Changes to a nanobody modelled against bacterial dihydrofolate reductase

The target was a bacterial dihydrofolate reductase, the enzyme that reduces dihydrofolate to tetrahydrofolate.

Target sequence: MPKPLHCIVAVARNGVIGQAGKLPWHIPEDLAWFMDQTAGGVMIEGPACYAELGKALPGRGTVVVSRDPAKSFPGAERVVSLDDALVAAERMDQWKGPTWITGGERIYALSLPLCERLLITRINRDFPGDRFFPADWSRLFTKLVSSKEGEYQGLGYAFEVWER

Starting nanobody: DVQLVESGGGSVQAGGSLRLSCAASGRTSSILDVAWFRQAPGKEREFVVAIRLRRGIISYADSVKGRFTISVDNAKDTVYLQMNSLKPEDTAVYYCAAVALNEEKRGLEIYWGLGTQVTVSS

Here is the predicted structure of the unmutated complex.
Amino acid sequence: MPKPLHCIVAVARNGVIGQAGKLPWHIPEDLAWFMDQTAGGVMIEGPACYAELGKALPGRGTVVVSRDPAKSFPGAERVVSLDDALVAAERMDQWKGPTWITGGERIYALSLPLCERLLITRINRDFPGDRFFPADWSRLFTKLVSSKEGEYQGLGYAFEVWER
Amino acid sequence: DVQLVESGGGSVQAGGSLRLSCAASGRTSSILDVAWFRQAPGKEREFVVAIRLRRGIISYADSVKGRFTISVDNAKDTVYLQMNSLKPEDTAVYYCAAVALNEEKRGLEIYWGLGTQVTVSS
Repeated sequence: MPKPLHCIVAVARNGVIGQAGKLPWHIPEDLAWFMDQTAGGVMIEGPACYAELGKALPGRGTVVVSRDPAKSFPGAERVVSLDDALVAAERMDQWKGPTWITGGERIYALSLPLCERLLITRINRDFPGDRFFPADWSRLFTKLVSSKEGEYQGLGYAFEVWER
Repeated sequence: DVQLVESGGGSVQAGGSLRLSCAASGRTSSILDVAWFRQAPGKEREFVVAIRLRRGIISYADSVKGRFTISVDNAKDTVYLQMNSLKPEDTAVYYCAAVALNEEKRGLEIYWGLGTQVTVSS
């Protein structure tokens, strides 16, 4: 059977997931949550997401979807389409965990209908931004499996796990 | 900043054992993950093992699984790599890496040590 396909995202109350290639917020607990969940699996991301760190995170596989042949993604496998990324993630036998869609905006939009589980950090504040999570995600994922609230320096949030 | 210093490298015969140490200093409480990589002459740096410190999730490269064991001594801010049943193919410079939170950059950073040589002779 194929590896499970999951999505992980942090999203502001107004749907923002990024501003000028960066997160508009800083929530250390969300970064730790991201590391916890993706460990041992395979990440599928766009080149802008890869560029935020500029390196592949150790302890998981990384596939970058980019059509630009001049770009290099050290430590990651470059593919040209989401379909190719899913094939690449399945071939990465080293990584036994789920395949994770980790962004950005275009990759989320293409992949969300295919994901069986959504891990969404709901940030309880509006932020200005230029990248958005698909607004209709809650029509796709209707079963709340778990919710854990948190706060960092007055900024409230919840780690939510949703299924179809 | 986080600084990483590897030690414990050396030469052994095939079948032997070595224990590497990676001592962390600086803002060690910000470290989320620690990993070992290795690089043989003329080859790309390759993944060996990683540990997710908070959850204790460990991922070994298939080539070392069952022979290498990672462990942590929180009191000393040190991560160990016990390498047993060594093969000539394990010959490489071994690097420690740490993924840490960086409050000023508002994200993650990866810090690397300078490496320690391991040589396994036939």

The site comprised a helical stretch from P28 to Q37, helical E52 and L53, and loops carrying H26, A39, G40, K55 to R60 and Q94 to K96. All structures and binding effects described here were computed, and however reasonable they seem, none was measured.

Numbering runs sequentially along each chain, without an antibody scheme. Changes always refer to the binder, and the residues they touch belong to the target. Each mutant was built on and compared with the baseline, the best design up to that point.

1. D33S+L108I altered binder D33 in CDR1, which lay against target M35 and formed a salt bridge with R60, and binder L108 in CDR3, which touched L31 and M35. The mutant came out far behind in the prediction. No reliable pose emerged. Losing the charge pair or reshaping the leucine could have been responsible.

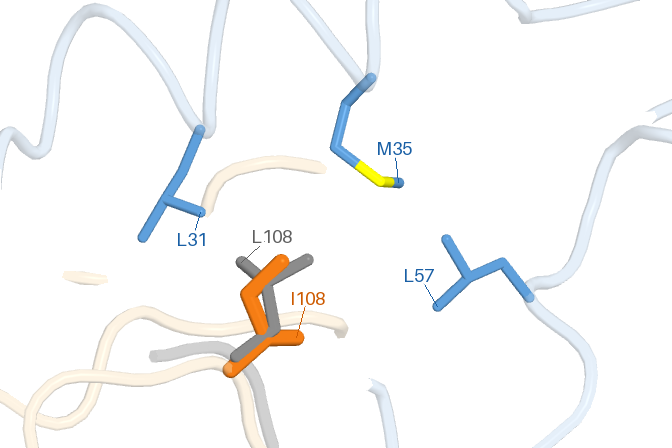
L108I beside target L31, M35 and L57, with the old side chain gray, the new one orange and target residues blue, as in all close-ups. Throughout, dashed lines are the polar contacts of just the one model drawn; a bond that most other predictions lack is treated as absent in the text.

2. V99F+L101F enlarged two CDR3 residues: V99 sat against target M35, L57 and P58, and L101 against P28 and L31. Predicted affinity was much lower. The model could not place the binder with confidence, perhaps because one or both rings were too bulky.

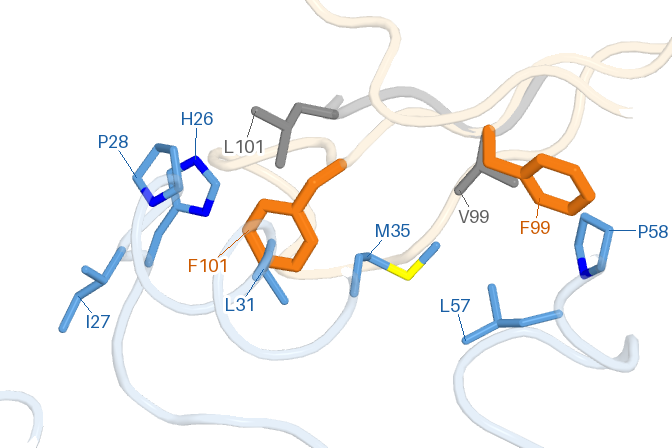
V99F+L101F laid onto the baseline pose, near target P28, L31, M35, L57 and P58.

3. E103S+L108Q replaced CDR3 E103, hydrogen-bonded to target H26, and L108, the partner of L31 and M35. This pair was computed to be strongly unfavorable, and the pose was uncertain. A polar amide may have suited that hydrophobic patch poorly, although the shortened glutamate could also have contributed.

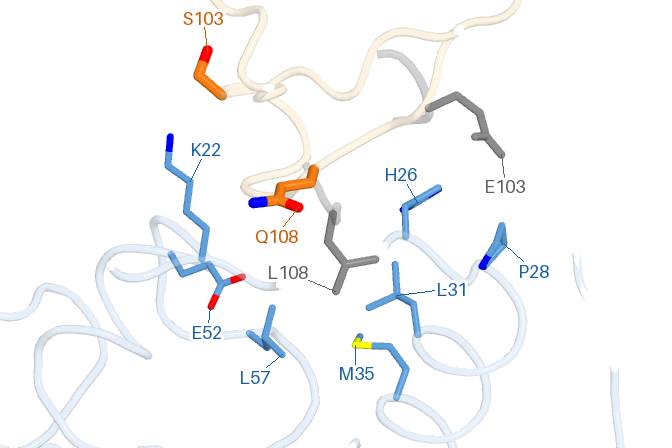
E103S+L108Q near target H26, L31 and M35.

4. R52K+L108V shortened L108 and replaced CDR2 R52, which touched target M35, formed a salt bridge with D36 and hydrogen-bonded to the A32 backbone. The mutant ranked far lower and lacked a dependable pose. Lysine keeps the charge but not arginine's hydrogen-bonding geometry, and valine reaches less far than leucine; either might have mattered.

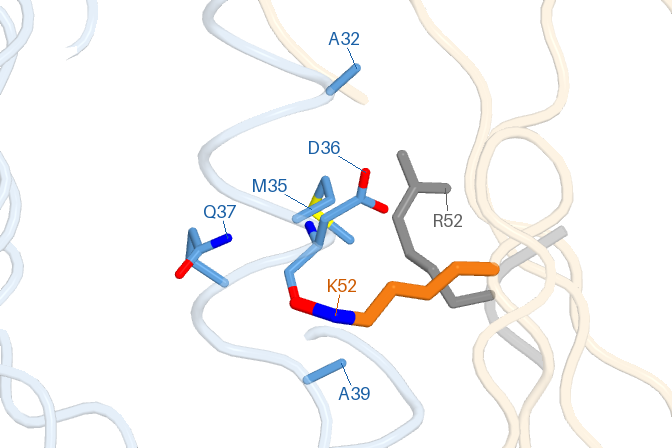
R52K near target A32, M35 and D36.

5. I57N+I110Y changed CDR2 I57, which grazed target D36 and A39, and CDR3 I110, which rested on L53. By the model, binding became much less likely. With no trustworthy pose, crowding by tyrosine and the loss of a nonpolar side chain at 57 both remained possible causes.

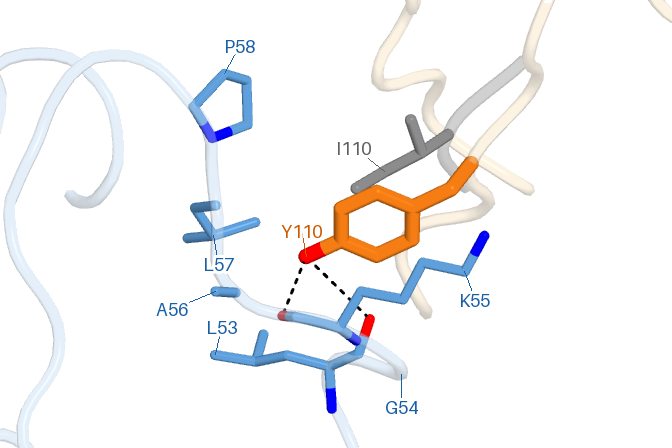
I110Y near target L53, K55 and P58.

6. G56R+N102S involved CDR2 and CDR3 residues that made no consistent contact with the target. The mutant came out ahead in the prediction and became the baseline. Binder R56 still had no steady partner, and S102 only brushed H26. Elsewhere, binder I57 settled against target A39 and binder S59 against W95, while binder R54 left A32 and R106 lost its hydrogen bond to the P24 backbone. The changed residues' contacts did not explain the gain, which may have been indirect.

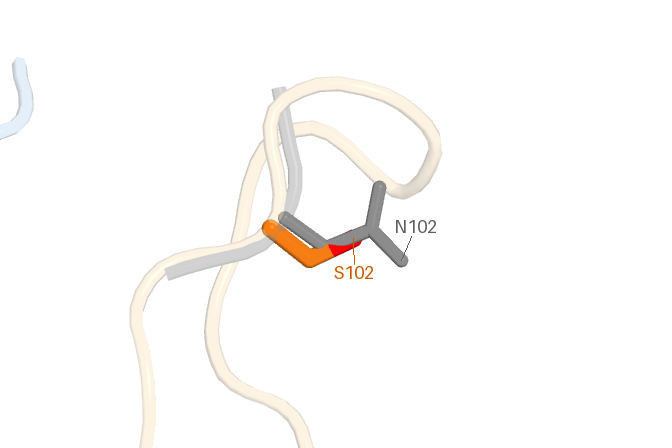
N102S, with no target residue near enough to be drawn.

7. I57L+R106V changed I57, now against target A39, and CDR3 R106, which lay on H26. Predicted affinity fell sharply. L57 only skimmed D36 and A39; V106 kept the H26 contact, but binder E103 lost its hydrogen bond there. Looser packing at A39 or a less accommodating, branched residue at 106 might explain the drop.

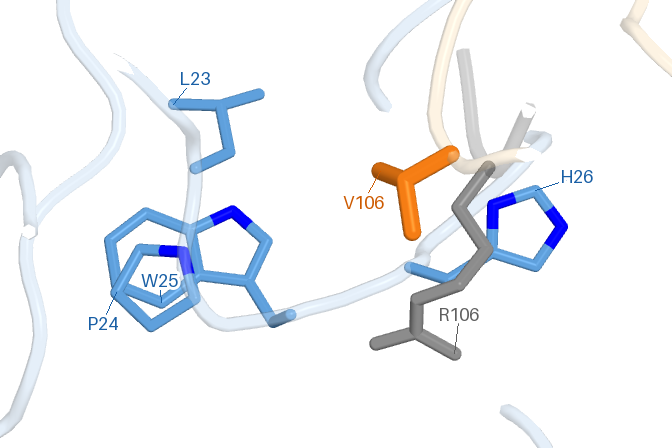
R106V near target P24, W25 and H26.

8. A50T+I110N altered CDR2 A50, at the fringe of target P58 and G59, and I110, which contacted L53 and K55. The result was computed to be highly unfavorable. T50 met G59, but N110 made only glancing contacts with K55, A56 and L57, and binder I57 came away from A39. Asparagine probably replaced the nonpolar packing poorly, though threonine may also have shifted the binder.

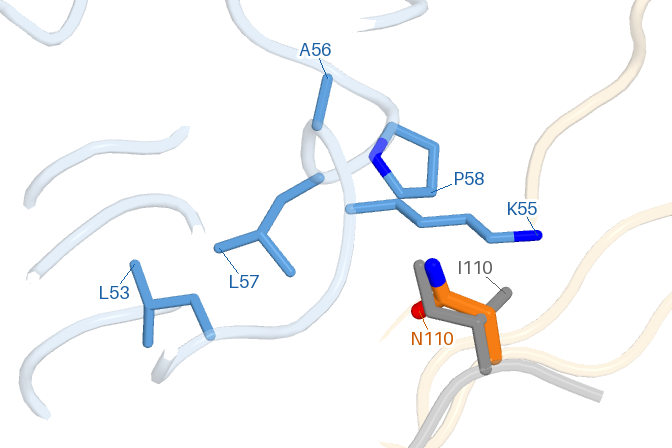
I110N near target L53, K55, A56 and L57.

9. L32F+R52N changed CDR1 L32, which touched target A32, and R52, which engaged A32, M35, D36 and A39. The mutant ranked higher and was carried forward as the baseline. F32 spread across L31, A32 and M35, while N52 gave up the salt bridge but hydrogen-bonded to D36 and still touched A39. Binder R55 gained a hydrogen bond to the D36 backbone and binder E109 a salt bridge with K55, although L101 left L31 and E103 lost its bond to H26. The compact asparagine and broader ring may have seated the binder better on the helix.

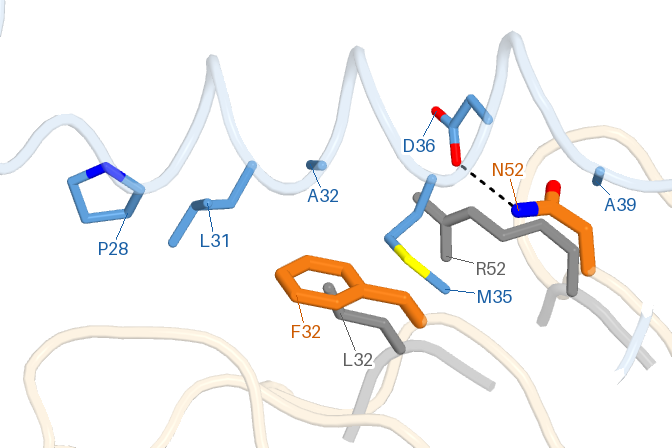
L32F+R52N near target L31, A32, M35, D36 and A39.

10. F32L+I110L removed the ring covering target L31, A32 and M35 and reshaped I110, which touched L53, K55 and P58. The ranking was essentially unchanged, so the baseline stayed. L32 retained A32 and M35, and L110 retained K55 and P58. Binder L101 regained L31 and E103 hydrogen-bonded to H26 and Y152, perhaps offsetting losses that included the E109 salt bridge. Leucine appeared adequate at both positions.

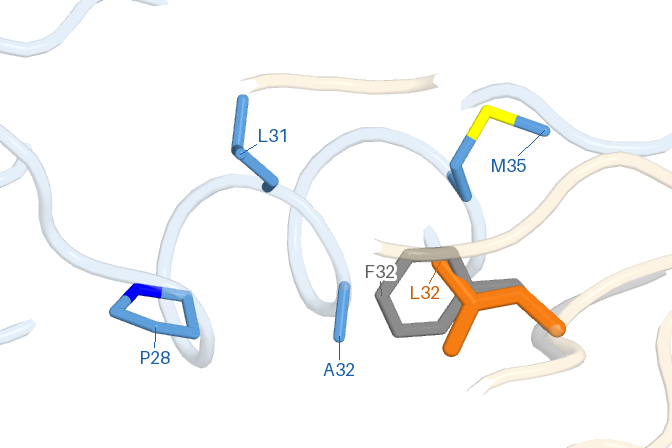
F32L near target L31, A32 and M35.

11. D33S+R54L removed two charges: D33 paired with target R60, and CDR2 R54 with E29 and D36. The model judged this mutant less likely to bind. S33 hardly reached M35, and L54 touched D36 without pairing with it. Binder N52 switched its hydrogen bond from D36 to R60, and R55 formed a salt bridge with D36, which may have partly compensated for the lost pairs.

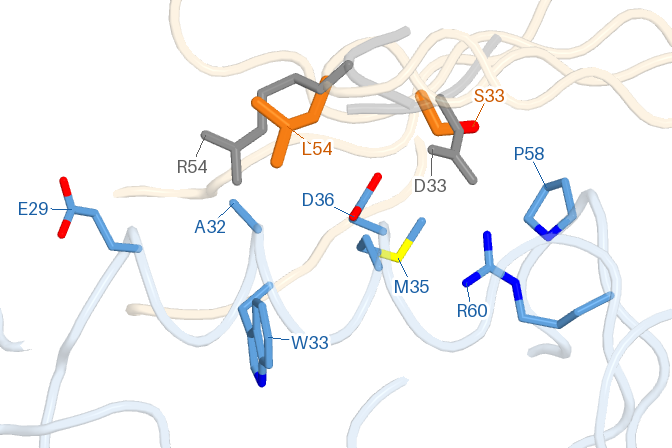
D33S+R54L near target E29, M35, D36 and R60.

12. L101A+R106G trimmed L101, on target P28, and R106, which lay against H26 and hydrogen-bonded to it through the backbone. Predicted affinity stayed about level, and the baseline was kept. Both new residues made only marginal contacts, while binder E103 recovered its bond to H26 and L108 reached F34. Neither long side chain seemed essential.

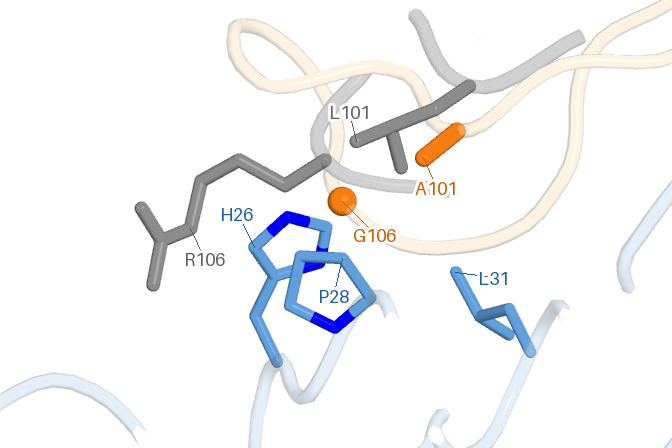
L101A+R106G near target H26, P28 and L31.

13. R54L+V99F replaced R54, the partner of target E29 and D36, and V99, nestled among M35, L57 and P58. The mutant finished far behind in the prediction. L54 merely touched D36, and F99 kept only P58. Binder D33 lost M35, A35 lost P58 and E109 lost its salt bridge. As in mutant 2, the ring may have been too large, here compounded by the missing charge.

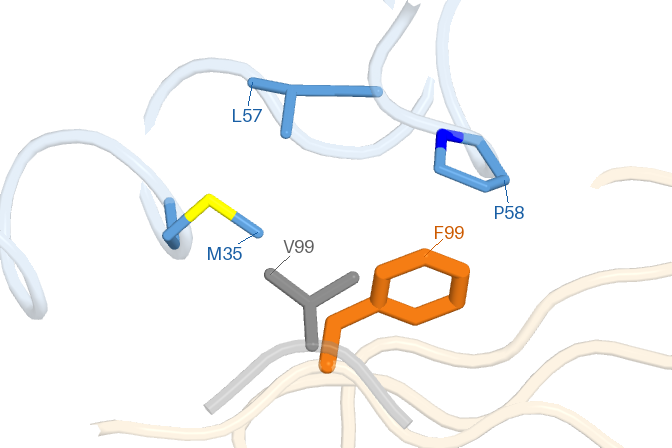
V99F near target M35, L57 and P58.

14. F32R+D33I changed adjacent CDR1 residues, F32 on target L31, A32 and M35, and D33 on M35 and R60. The combination ranked much lower. R32 held only M35, and I33 touched M35 and P58 but could not pair with R60. Binder V99 also lost M35, and I110 lost L53. A charge on the nonpolar patch and the missing salt bridge were both plausible penalties.

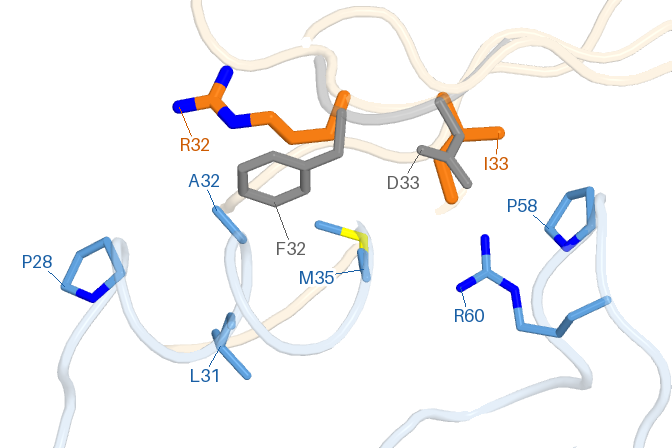
F32R+D33I near target L31, A32, M35, P58 and R60.

15. F32L+R106S shrank the residue covering target L31, A32 and M35 and the one lying on H26. The computed effect was roughly neutral, leaving the baseline in place. L32 kept A32 and M35, S106 grazed H26, and binder L101 again picked up L31, while V99 lost L57. Together with mutant 10, this suggested that the gain in mutant 9 depended little on the ring, although R52N was never tested alone.

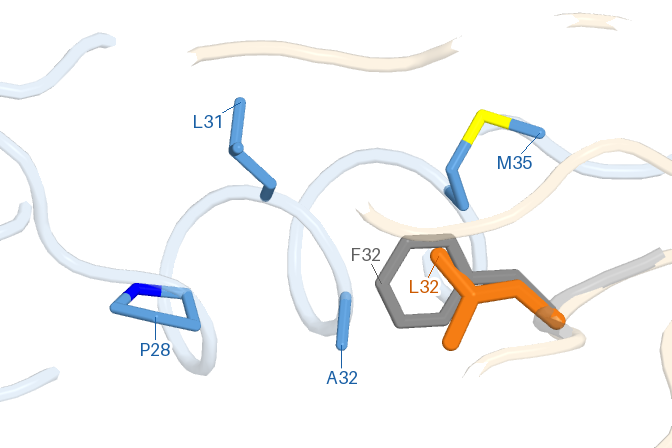
F32L near target P28, L31, A32 and M35.

16. D33R+R54N reversed the charge facing target R60 and removed the one facing E29 and D36. The mutant was far less likely to bind, by the model, and no convincing pose was found. Repulsion between binder R33 and target R60 probably added to the loss of salt bridges.

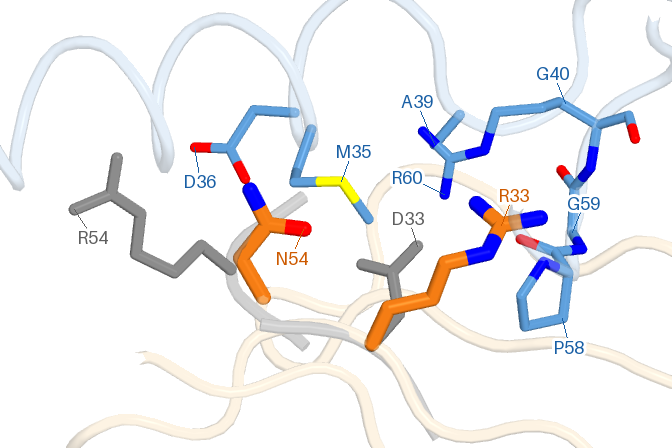
D33R+R54N laid onto the baseline pose, near target M35, D36 and R60.

17. N52K+R106S replaced N52, which hydrogen-bonded to target D36 and touched A39, and R106, beside H26. Predicted affinity was far lower, and the binder could not be placed reliably. Because R106S had been tolerated in mutant 15, lysine was the likelier cause. As in mutant 4, it may have lacked the hydrogen-bonding geometry that asparagine or arginine offered.

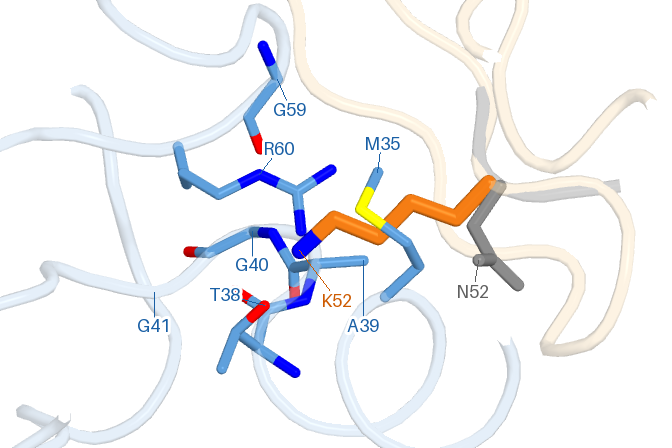
N52K laid onto the baseline pose, near target M35, A39 and R60.

The best design was mutant 9, carrying L32F+R52N+G56R+N102S. It ranked far above the starting nanobody, with a confidently predicted interface.

Final sequence: DVQLVESGGGSVQAGGSLRLSCAASGRTSSIFDVAWFRQAPGKEREFVVAINLRRRIISYADSVKGRFTISVDNAKDTVYLQMNSLKPEDTAVYYCAAVALSEEKRGLEIYWGLGTQVTVSS

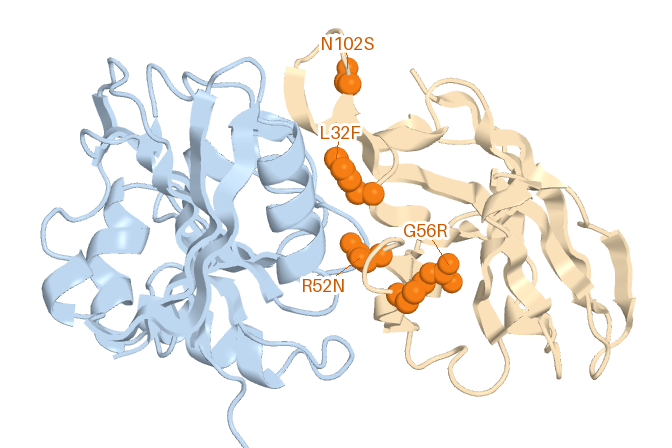
The final complex, with the target pale blue, the binder pale orange and side chains differing from the start as orange spheres.

Since all changes came in pairs, preferences at single positions remain inferences. The predictions favored nonpolar cover for target L31, M35, L53, L57 and P58: phenylalanine or leucine at binder 32, a compact valine at 99, leucine at 108, and isoleucine or leucine at 110. Binder A35, F37 and F47, never varied, added packing on target P58, G59 and W95.

Around this patch, the predictions favored binder D33 opposite target R60, binder R54 opposite E29 and D36, asparagine at 52 to hydrogen-bond with D36, and isoleucine at 57 against A39. Binder 101 and 106 tolerated small residues. By the same predictions, the changes to avoid were lysine at 52, large rings at 99 or 110, strongly polar or charged residues at 32, 108 or 110, and removal or reversal of the charges at 33 and 54.